# Fitting a helical minibinder to a PIN-family toxin

A surface that mixes exposed hydrocarbon with charged groups poses a chemical problem: a binder must cover the greasy parts without stranding a charge away from water or a partner. This site, on a putative PIN-family toxin from a bacterial toxin-antitoxin system, set leucines and isoleucines among lysines, arginines and acidic residues.

Target sequence: MGQKKIIRVVLDTNVVVSALLFGGTPGELVFWWKKRRIIPLLSKEILDDYLRVLAYPKFELTKEEILFLITREILPWFEVVENITDKTSYVPEDPEDDKFLRCAVSGKADYLVSGDQHLLKLSAPPVPVLSVQEFLRRLKEKS

The 88-residue minibinder met this surface with its second and third helices.

Starting binder: MSKKKRELIKIGKKWIKEGRRAIEEFEERKERGEEIENEEEAEMIGEILMEIIEEIVEEMEEMDEEELRKKNKVLMVLVSILEEIMRR

The two are predicted to dock like this:
């Protein structure tokens, strides 16, 4: 019988942190990846960024809470994209965002999901860039 | 246990050894009195990474070949981050 295609997606750091710590609309993404309805992609640079941001004092997370988020909420569901050799400057205005596009291209993502206007307004992105609301709308239409 | 499965577990155990070596080198730098940028952050993240690595390796005997291959990719990334942080 027909099988649903599983969407491959890169989620920027703010989207993941918001989903895990604050819920709301981004929090719906957690249910989608835990049901294996989407495959979020991960690279060395993206995981490093998750660790650094989760360790910010303002979030007041203990070591044990960060360990739980990484081992239970992220790593079991995300697919690692290794050996990324792409050095393209996709976002000259904010080079820290290049890692998301490099991972998306190398990992053959269907979308990059972000709330960052620099990413959302790219004139010729190598993969479609969507807001969280737009991405969720597309997921629900395909259910 | 298949020959391929034993080989994959051996690779995972090699990753945990590499992670422990990175920690040891970091501690030696501290003992030598080297100035380490963001030392407290590096120690915290290093401990988190090492615990993740250890948990994965401890579970490998219960994994099938496909899961073992995925976990070795994860281990490689974790150790790479750990090595970079410990040598910063």
């Amino acid at each position: 019988m027909g099988q649903k295609k599983i969407i491959r997606v890169v989620l920027d750091t703010n989207v993941v942190v918001s989903a895990l710590l604050f819920g709301g609309t981004p929090g719906e993404l957690v249910f989608w990846w835990k049901k294996r309805r989407i495959i979020p992609l991960l690279s060395k640079e993206i995981l490093d960024d998750y660790l650094r941001v989760l360790a910010y004092p303002k979030f007041e997370l203990t070591k044990e809470e960060i360990l739980f988020l990484i081992t239970r909420e992220i790593l079991p569901w995300f697919e690692v994209v290794e050996n990324i050799t792409d050095k393209t400057s996709y976002v000259p205005e904010d080079p820290e965002d290049d890692k998301f596009l490099r991972c998306a291209v190398s990992g053959k993502a269907d979308y990059l999901v972000s709330g960052d206007q620099h990413l959302l307004k790219l004139s010729a992105p190598p993969v479609p860039v969507l807001s969280v609301q737009e991405f969720l709308r597309r997921l629900k239409e395909k259910s | 246990m298949s020959k391929k499965k034993r080989e994959l577990i051996k690779i995972g155990k090699k990753w945990i050894k590499e992670g422990r070596r990175a920690i040891e080198e970091f501690e030696e730098r501290k003992e030598r009195g080297e100035e380490i940028e963001n030392e407290e952050e590096a120690e915290m993240i290093g401990e988190i990474l090492m615990e993740i690595i250890e948990e994965i390796v401890e579970e490998m005997e219960e994994m099938d070949e496909e899961e073992l291959r995925k976990k070795n990719k994860v281990l490689m990334v974790l150790v790479s981050i750990l090595e970079e942080i410990m040598r910063r």

All structures and binding outcomes here were predicted by computer, and none was measured. Each mutant was built from, and compared with, the best design so far, called the reference. Swapped residues always belong to the binder.

## 1. Positions 51, 52 and 84

The first mutant had tyrosine in place of Glu51, leucine in place of Ile52 and glutamine in place of Glu84. On helix 2, Glu51 had paired with target Lys63 and touched Leu67, while Ile52 covered target Leu67, Ile70 and Thr71. On helix 3, Glu84 had paired with target Lys44.

The mutant ranked lower. Tyr51 kept only target Leu67, Leu52 lost target Thr71, and Gln84 made a hydrogen bond instead of a salt bridge. Lost charge pairing or poorer packing could have been responsible.

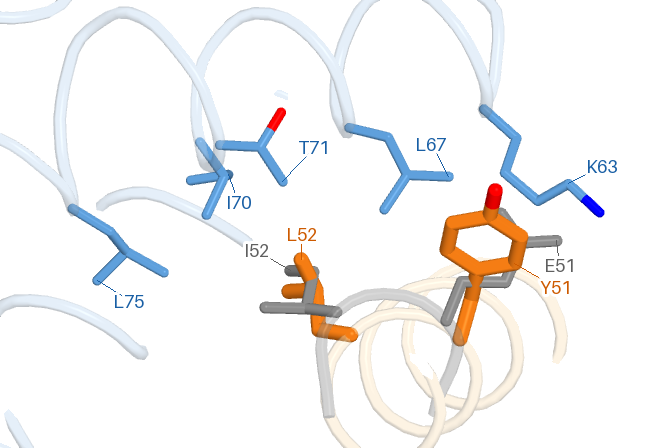
Leucine in place of Ile52 and tyrosine in place of Glu51 near target Lys63, Leu67, Ile70 and Thr71, with old side chains gray, new ones orange and target residues blue. Each close-up shows one of several predicted models, with close polar atoms joined by dashes; the text goes by what most predictions agree on, which may be fewer bonds.

## 2. Position 48

Glutamate went in place of Ile48, which had rested against target Lys63 and Ile66 from helix 2. The predicted loss was large, and no reliable binding arrangement emerged. Burying a carboxylate against hydrocarbon probably cost more than the nearby lysine could repay.

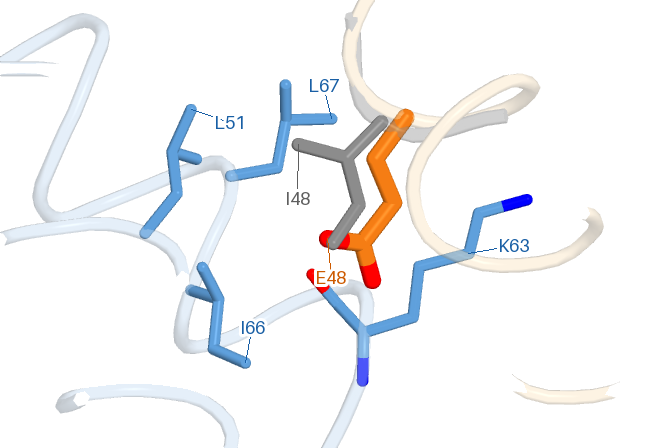
Glutamate in place of Ile48, overlaid on the earlier pose beside target Lys63 and Ile66.

## 3. Positions 44, 55 and 88

This mutant carried serine in place of Met44, histidine in place of Glu55 and proline in place of Arg88. On helix 2, Met44 had grazed target Leu61, Lys63 and Ile66, and Glu55 had skimmed target Leu67, Thr71 and Arg72. The terminal Arg88 had sat near the like charge of target Arg52.

The ranking hardly moved. His55 leaned on target Thr71, while Ser44 and Pro88 made no lasting contact. Small effects may have cancelled.

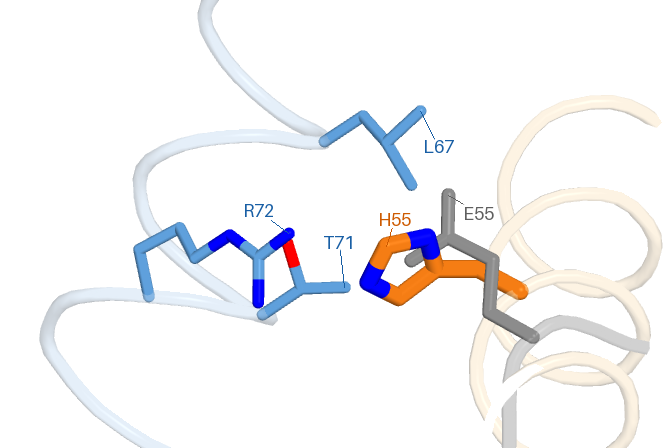
Histidine in place of Glu55, with target Leu67, Thr71 and Arg72.

## 4. Position 51

Phenylalanine was tried in place of Glu51, the partner of target Lys63 and Leu67. The swap was predicted to be neutral. The ring lay against Leu67 and the salt bridge disappeared, suggesting that the bridge was dispensable or that packing compensated.

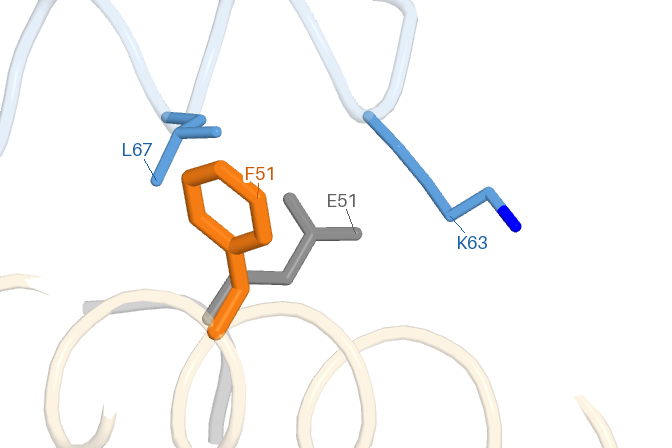
Phenylalanine in place of Glu51, with target Lys63 and Leu67.

## 5. Position 44

Next came leucine in place of Met44, which had only brushed target Leu61, Lys63 and Ile66. The modelled interface improved greatly, and this mutant became the reference. Leu44 settled against target Lys63, whose long side chain offers hydrocarbon as well as charge. Being less flexible than methionine, leucine may have given up less freedom on packing.

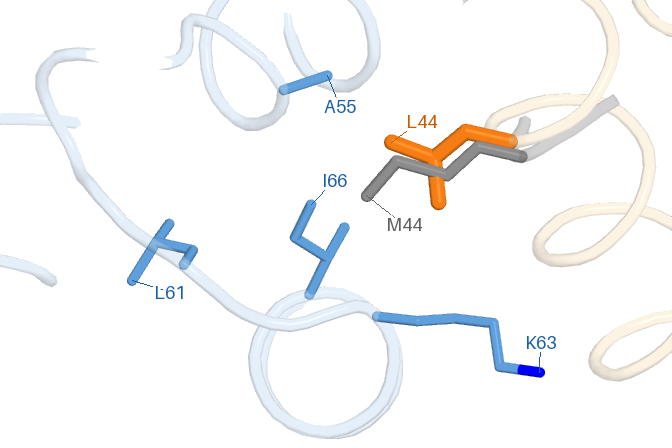
Leucine in place of Met44, with target Ala55, Leu61, Lys63 and Ile66.

## 6. Positions 48, 52 and 88

Valine in place of Ile48 came with serine in place of Ile52 and glutamine in place of Arg88. Ile48 had touched target Lys63 and Ile66, Ile52 had covered target Leu67, Ile70 and Thr71, and Arg88 had faced target Arg52.

The mutant ranked higher, and all three swaps were carried forward. Val48 kept both partners, Ser52 only skimmed its neighbours, and Gln88 hydrogen-bonded to target Arg52. Binder Leu44 and Ile45 reached target Ala55, and Leu44 also met target Ile66, although binder Glu47 lost its salt bridge to target Lys63. Smaller side chains may have let helix 2 settle, and relieved repulsion may have helped, but no swap was isolated.

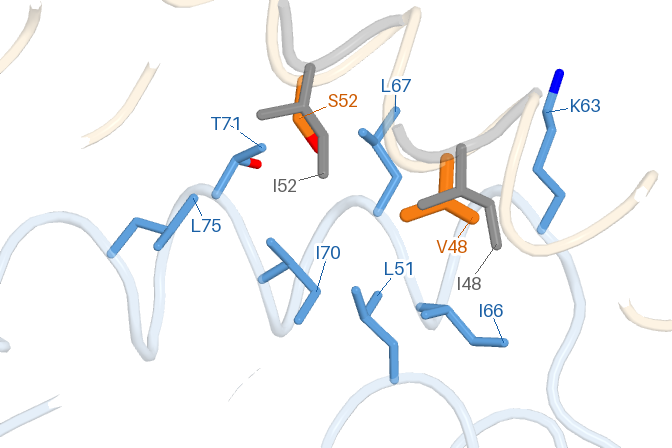
Valine in place of Ile48 and serine in place of Ile52, with target Lys63, Ile66, Leu67, Ile70 and Thr71.

## 7. Positions 47, 49 and 56

Helix 2 received aspartate in place of Glu47, phenylalanine in place of Leu49 and valine in place of Ile56. The old residues had touched target Lys63, Leu51 and, faintly, Leu75, respectively.

The modelled interface deteriorated sharply. The binder shifted, Asp47 met target Leu67, and neither Phe49 nor Val56 held a contact. The ring may have been too bulky for the space beside target Leu51.

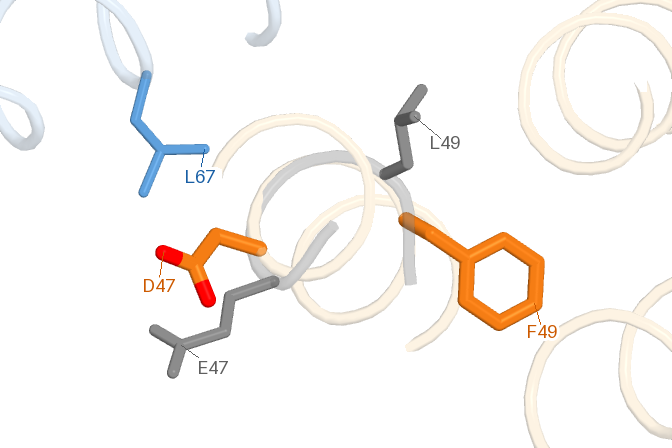
Aspartate in place of Glu47 and phenylalanine in place of Leu49, with target Leu67 and the old binder overlaid on the new pose.

## 8. Position 81

Tyrosine went in place of Ile81, a helix 3 residue nestled among target Lys44, Leu47, Asp48 and Leu51. This mutant ranked far worse and could not be placed on the target with confidence. So enclosed a spot probably lacked room for a phenol ring.

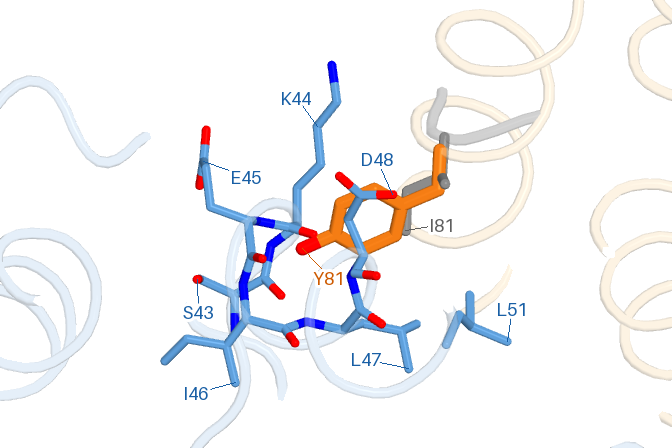
Tyrosine in place of Ile81, overlaid on the earlier pose among target Lys44, Leu47, Asp48 and Leu51.

## 9. Positions 59, 84 and 88

The swaps were lysine in place of Glu59, aspartate in place of Glu84 and arginine in place of Gln88. The glutamates had paired with target Arg72 and Lys44, respectively, and the glutamine with target Arg52.

No clear predicted gain or loss followed. Asp84 kept its bridge, but Lys59 on helix 2 faced a like charge, Arg88 found no steady partner, and binder Glu41 and Ile45 lost target Arg52. The contacts did not explain this tolerance.

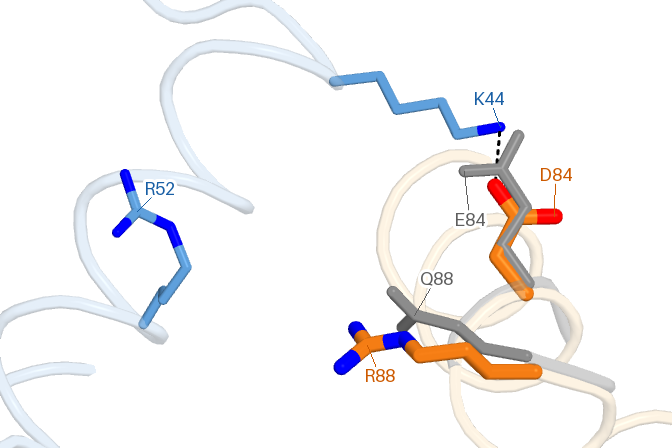
Aspartate in place of Glu84 and arginine in place of Gln88, with target Lys44 and Arg52.

## 10. Position 56

Histidine was put in place of Ile56, which had lightly touched target Leu75. The mutant ranked worse. Yet His56 contacted target Thr71 and Leu75, and binder Ser52 gained a hydrogen bond to that threonine. Stripping water from the polar ring perhaps cost more than these contacts returned.

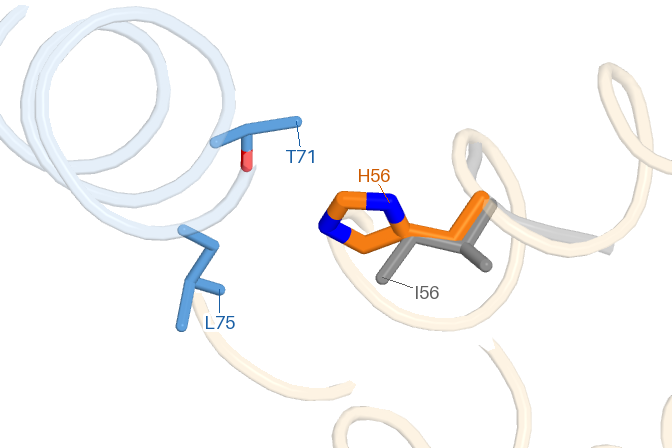
Histidine in place of Ile56, with target Thr71 and Leu75.

## 11. Position 73

Alanine stood in place of Lys73, which had lain against target Glu82 from helix 3 and formed a salt bridge with it. The ranking was essentially unchanged. Ala73 still touched the glutamate, so the charge pair apparently added little.

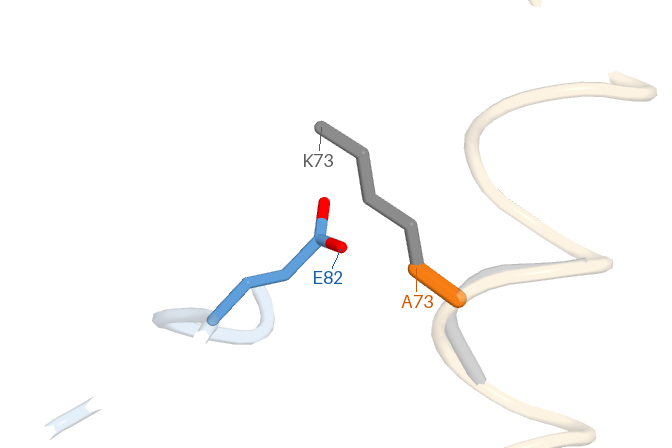
Alanine in place of Lys73, with target Glu82.

## 12. Positions 55, 73 and 88

Methionine in place of Glu55 joined alanine in place of Lys73 and arginine in place of Gln88. Glu55 had grazed target Leu67, Thr71 and Arg72, while the others had paired with target Glu82 and Arg52.

Together they were predicted to be neutral. Met55 rested on target Leu67 and Thr71, Ala73 stayed against target Glu82, and Arg88 brushed target Asp48. The added packing may have been minor, or offset by lost contacts with target Arg52.

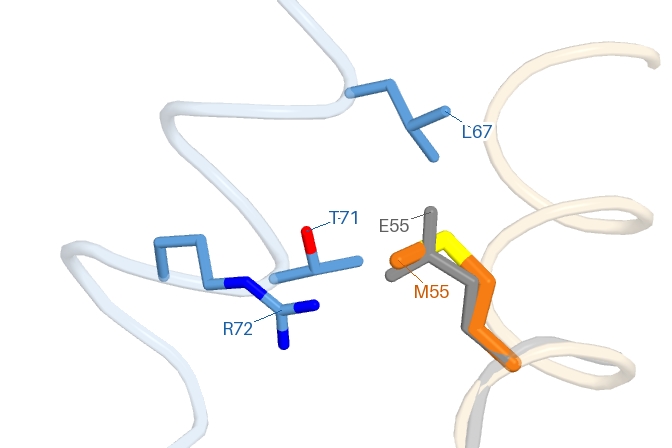
Methionine in place of Glu55, with target Leu67, Thr71 and Arg72.

## 13. Position 23

Helix 1 took phenylalanine in place of Ile23, which had no lasting contact with the target. The mutant ranked about level with the reference. Phe23 made no lasting contact either, probably lying too far away to matter.

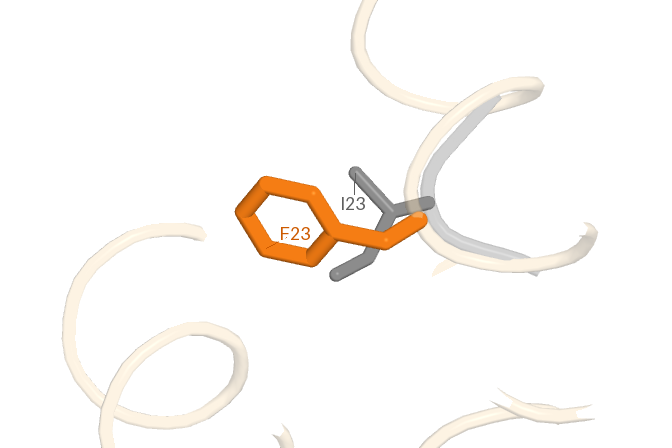
Phenylalanine in place of Ile23, with no target residue near enough to draw.

## 14. Positions 49, 55 and 71

This mutant had phenylalanine in place of Leu49, tyrosine in place of Glu55 and isoleucine in place of Lys71. Leu49 had pressed on target Leu51, Glu55 had skimmed target Leu67, Thr71 and Arg72, and Lys71 on helix 3 had grazed target Leu75 and Pro76.

A large predicted loss followed. The binder moved, and none of the new residues held a contact. Mutant 7 had shifted similarly, which cast suspicion on their shared Phe49, though it was never tested alone.

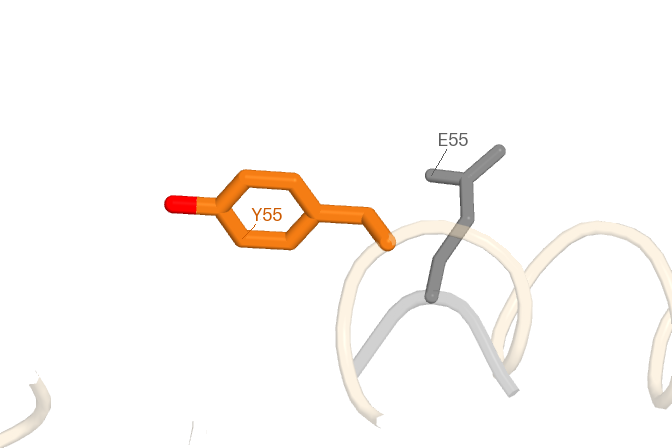
Tyrosine in place of Glu55, with the old binder overlaid on the new pose and no target residue near enough to draw.

## 15. Positions 52, 73 and 88

Threonine in place of Ser52 accompanied glutamate in place of Lys73 and arginine in place of Gln88. Ser52 had brushed target Leu67, Ile70 and Thr71, and the others had paired with target Glu82 and Arg52.

The mutant ranked far lower. Thr52 met target Thr71, Glu73 lay against the like-charged target Glu82, and Arg88 had no steady partner. Since Arg88 had appeared in neutral mutants, repulsion at position 73 or the branched threonine seemed the likelier cause.

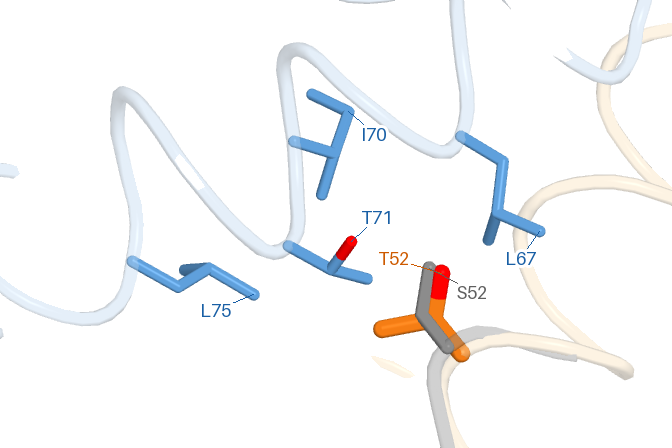
Threonine in place of Ser52, with target Leu67, Ile70, Thr71 and Leu75.

## 16. Positions 55, 85 and 88

Here methionine went in place of Glu55, leucine in place of Ile85 and arginine in place of Gln88. Glu55 had grazed target Leu67, Thr71 and Arg72. Ile85 on helix 3 had skimmed target Asp48 and Arg52, the latter being Gln88's partner.

The modelled interface was about as good as before. Met55 again covered target Leu67 and Thr71, Leu85 held no contact, and Arg88 brushed target Asp48. New packing may have balanced losses around target Arg52.

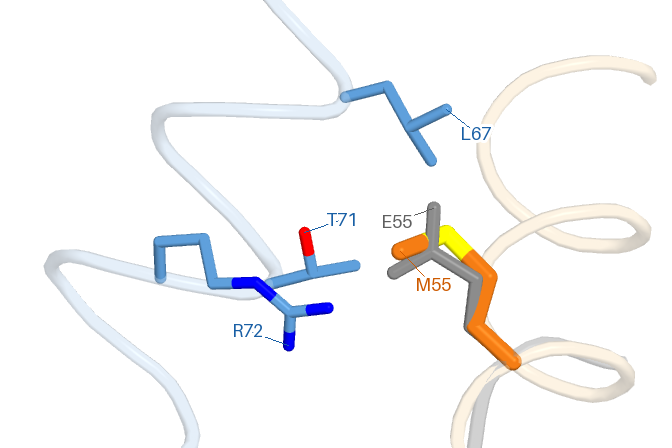
Methionine in place of Glu55, beside target Leu67, Thr71 and Arg72.

## 17. Positions 44, 77 and 85

Phenylalanine in place of Leu44 came with alanine in place of both Val77 and Ile85. Leu44 had contacted target Ala55, Lys63 and Ile66. On helix 3, Val77 had leaned on target Lys44, and Ile85 had grazed target Asp48 and Arg52.

The combination was predicted to be strongly deleterious, and it gave no trustworthy complex. Crowding by the ring, lost helix 3 packing or both could have been responsible.

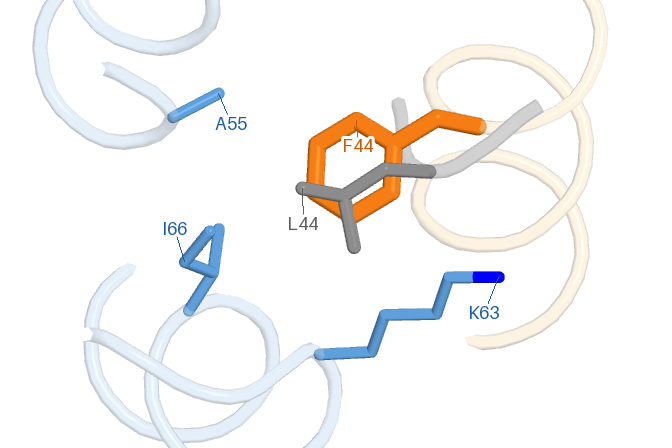
Phenylalanine in place of Leu44, with target Ala55, Lys63 and Ile66.

## 18. Position 84

Aspartate was tried alone in place of Glu84, the salt-bridge partner of target Lys44. The ranking held about steady. The bridge survived, suggesting that the flexible lysine could reach either acid.

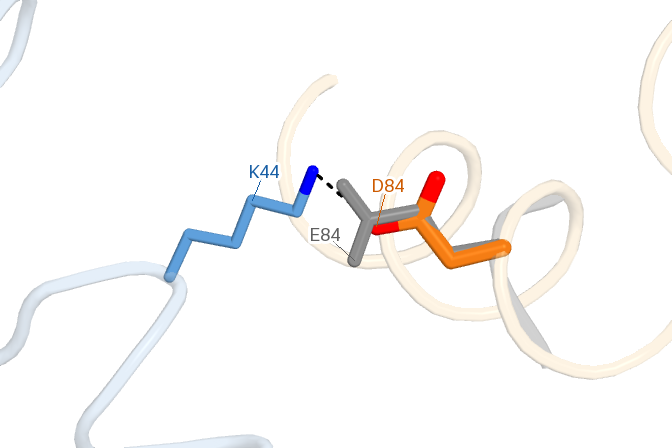
Aspartate in place of Glu84, with target Lys44.

## What the predictions favored

The best design was mutant 6, which ranked far higher than the start and had a confidently predicted interface. It carried leucine in place of Met44, valine in place of Ile48, serine in place of Ile52 and glutamine in place of Arg88.

Final binder: MSKKKRELIKIGKKWIKEGRRAIEEFEERKERGEEIENEEEAELIGEVLMESIEEIVEEMEEMDEEELRKKNKVLMVLVSILEEIMRQ

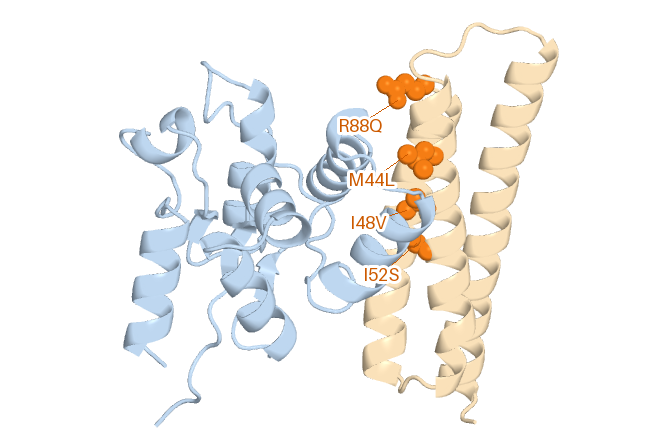
The final complex, with the target pale blue, the binder pale orange and side chains that differ from the start as orange spheres.

The predictions favored a core of moderately sized aliphatic side chains. On helix 2, binder Leu44, Ile45, Val48 and Leu49 covered target Leu51, Ala55, Lys63 and Ile66, and leucine at 44 was the only swap to give a predicted gain alone. On helix 3, binder Ile81 sat among target Lys44, Leu47, Asp48 and Leu51, binder Val77 leaned on the same lysine, and binder Val74 and Leu78 met target Leu75.

Around this core, binder Glu41, Glu51, Glu59 and Glu84 paired with positive target residues, and either acid served at 84. Individual salt bridges, such as those from binder positions 51 and 73, appeared expendable. A small serine at 52 and an uncharged glutamine at 88 were favored as part of a combination.

The predictions argued against glutamate at binder position 48, tyrosine at 81 and histidine at 56. Less certainly, because other swaps came with them, they also disfavored aromatic rings at 44 and 49 and an acid at 73, facing target Glu82.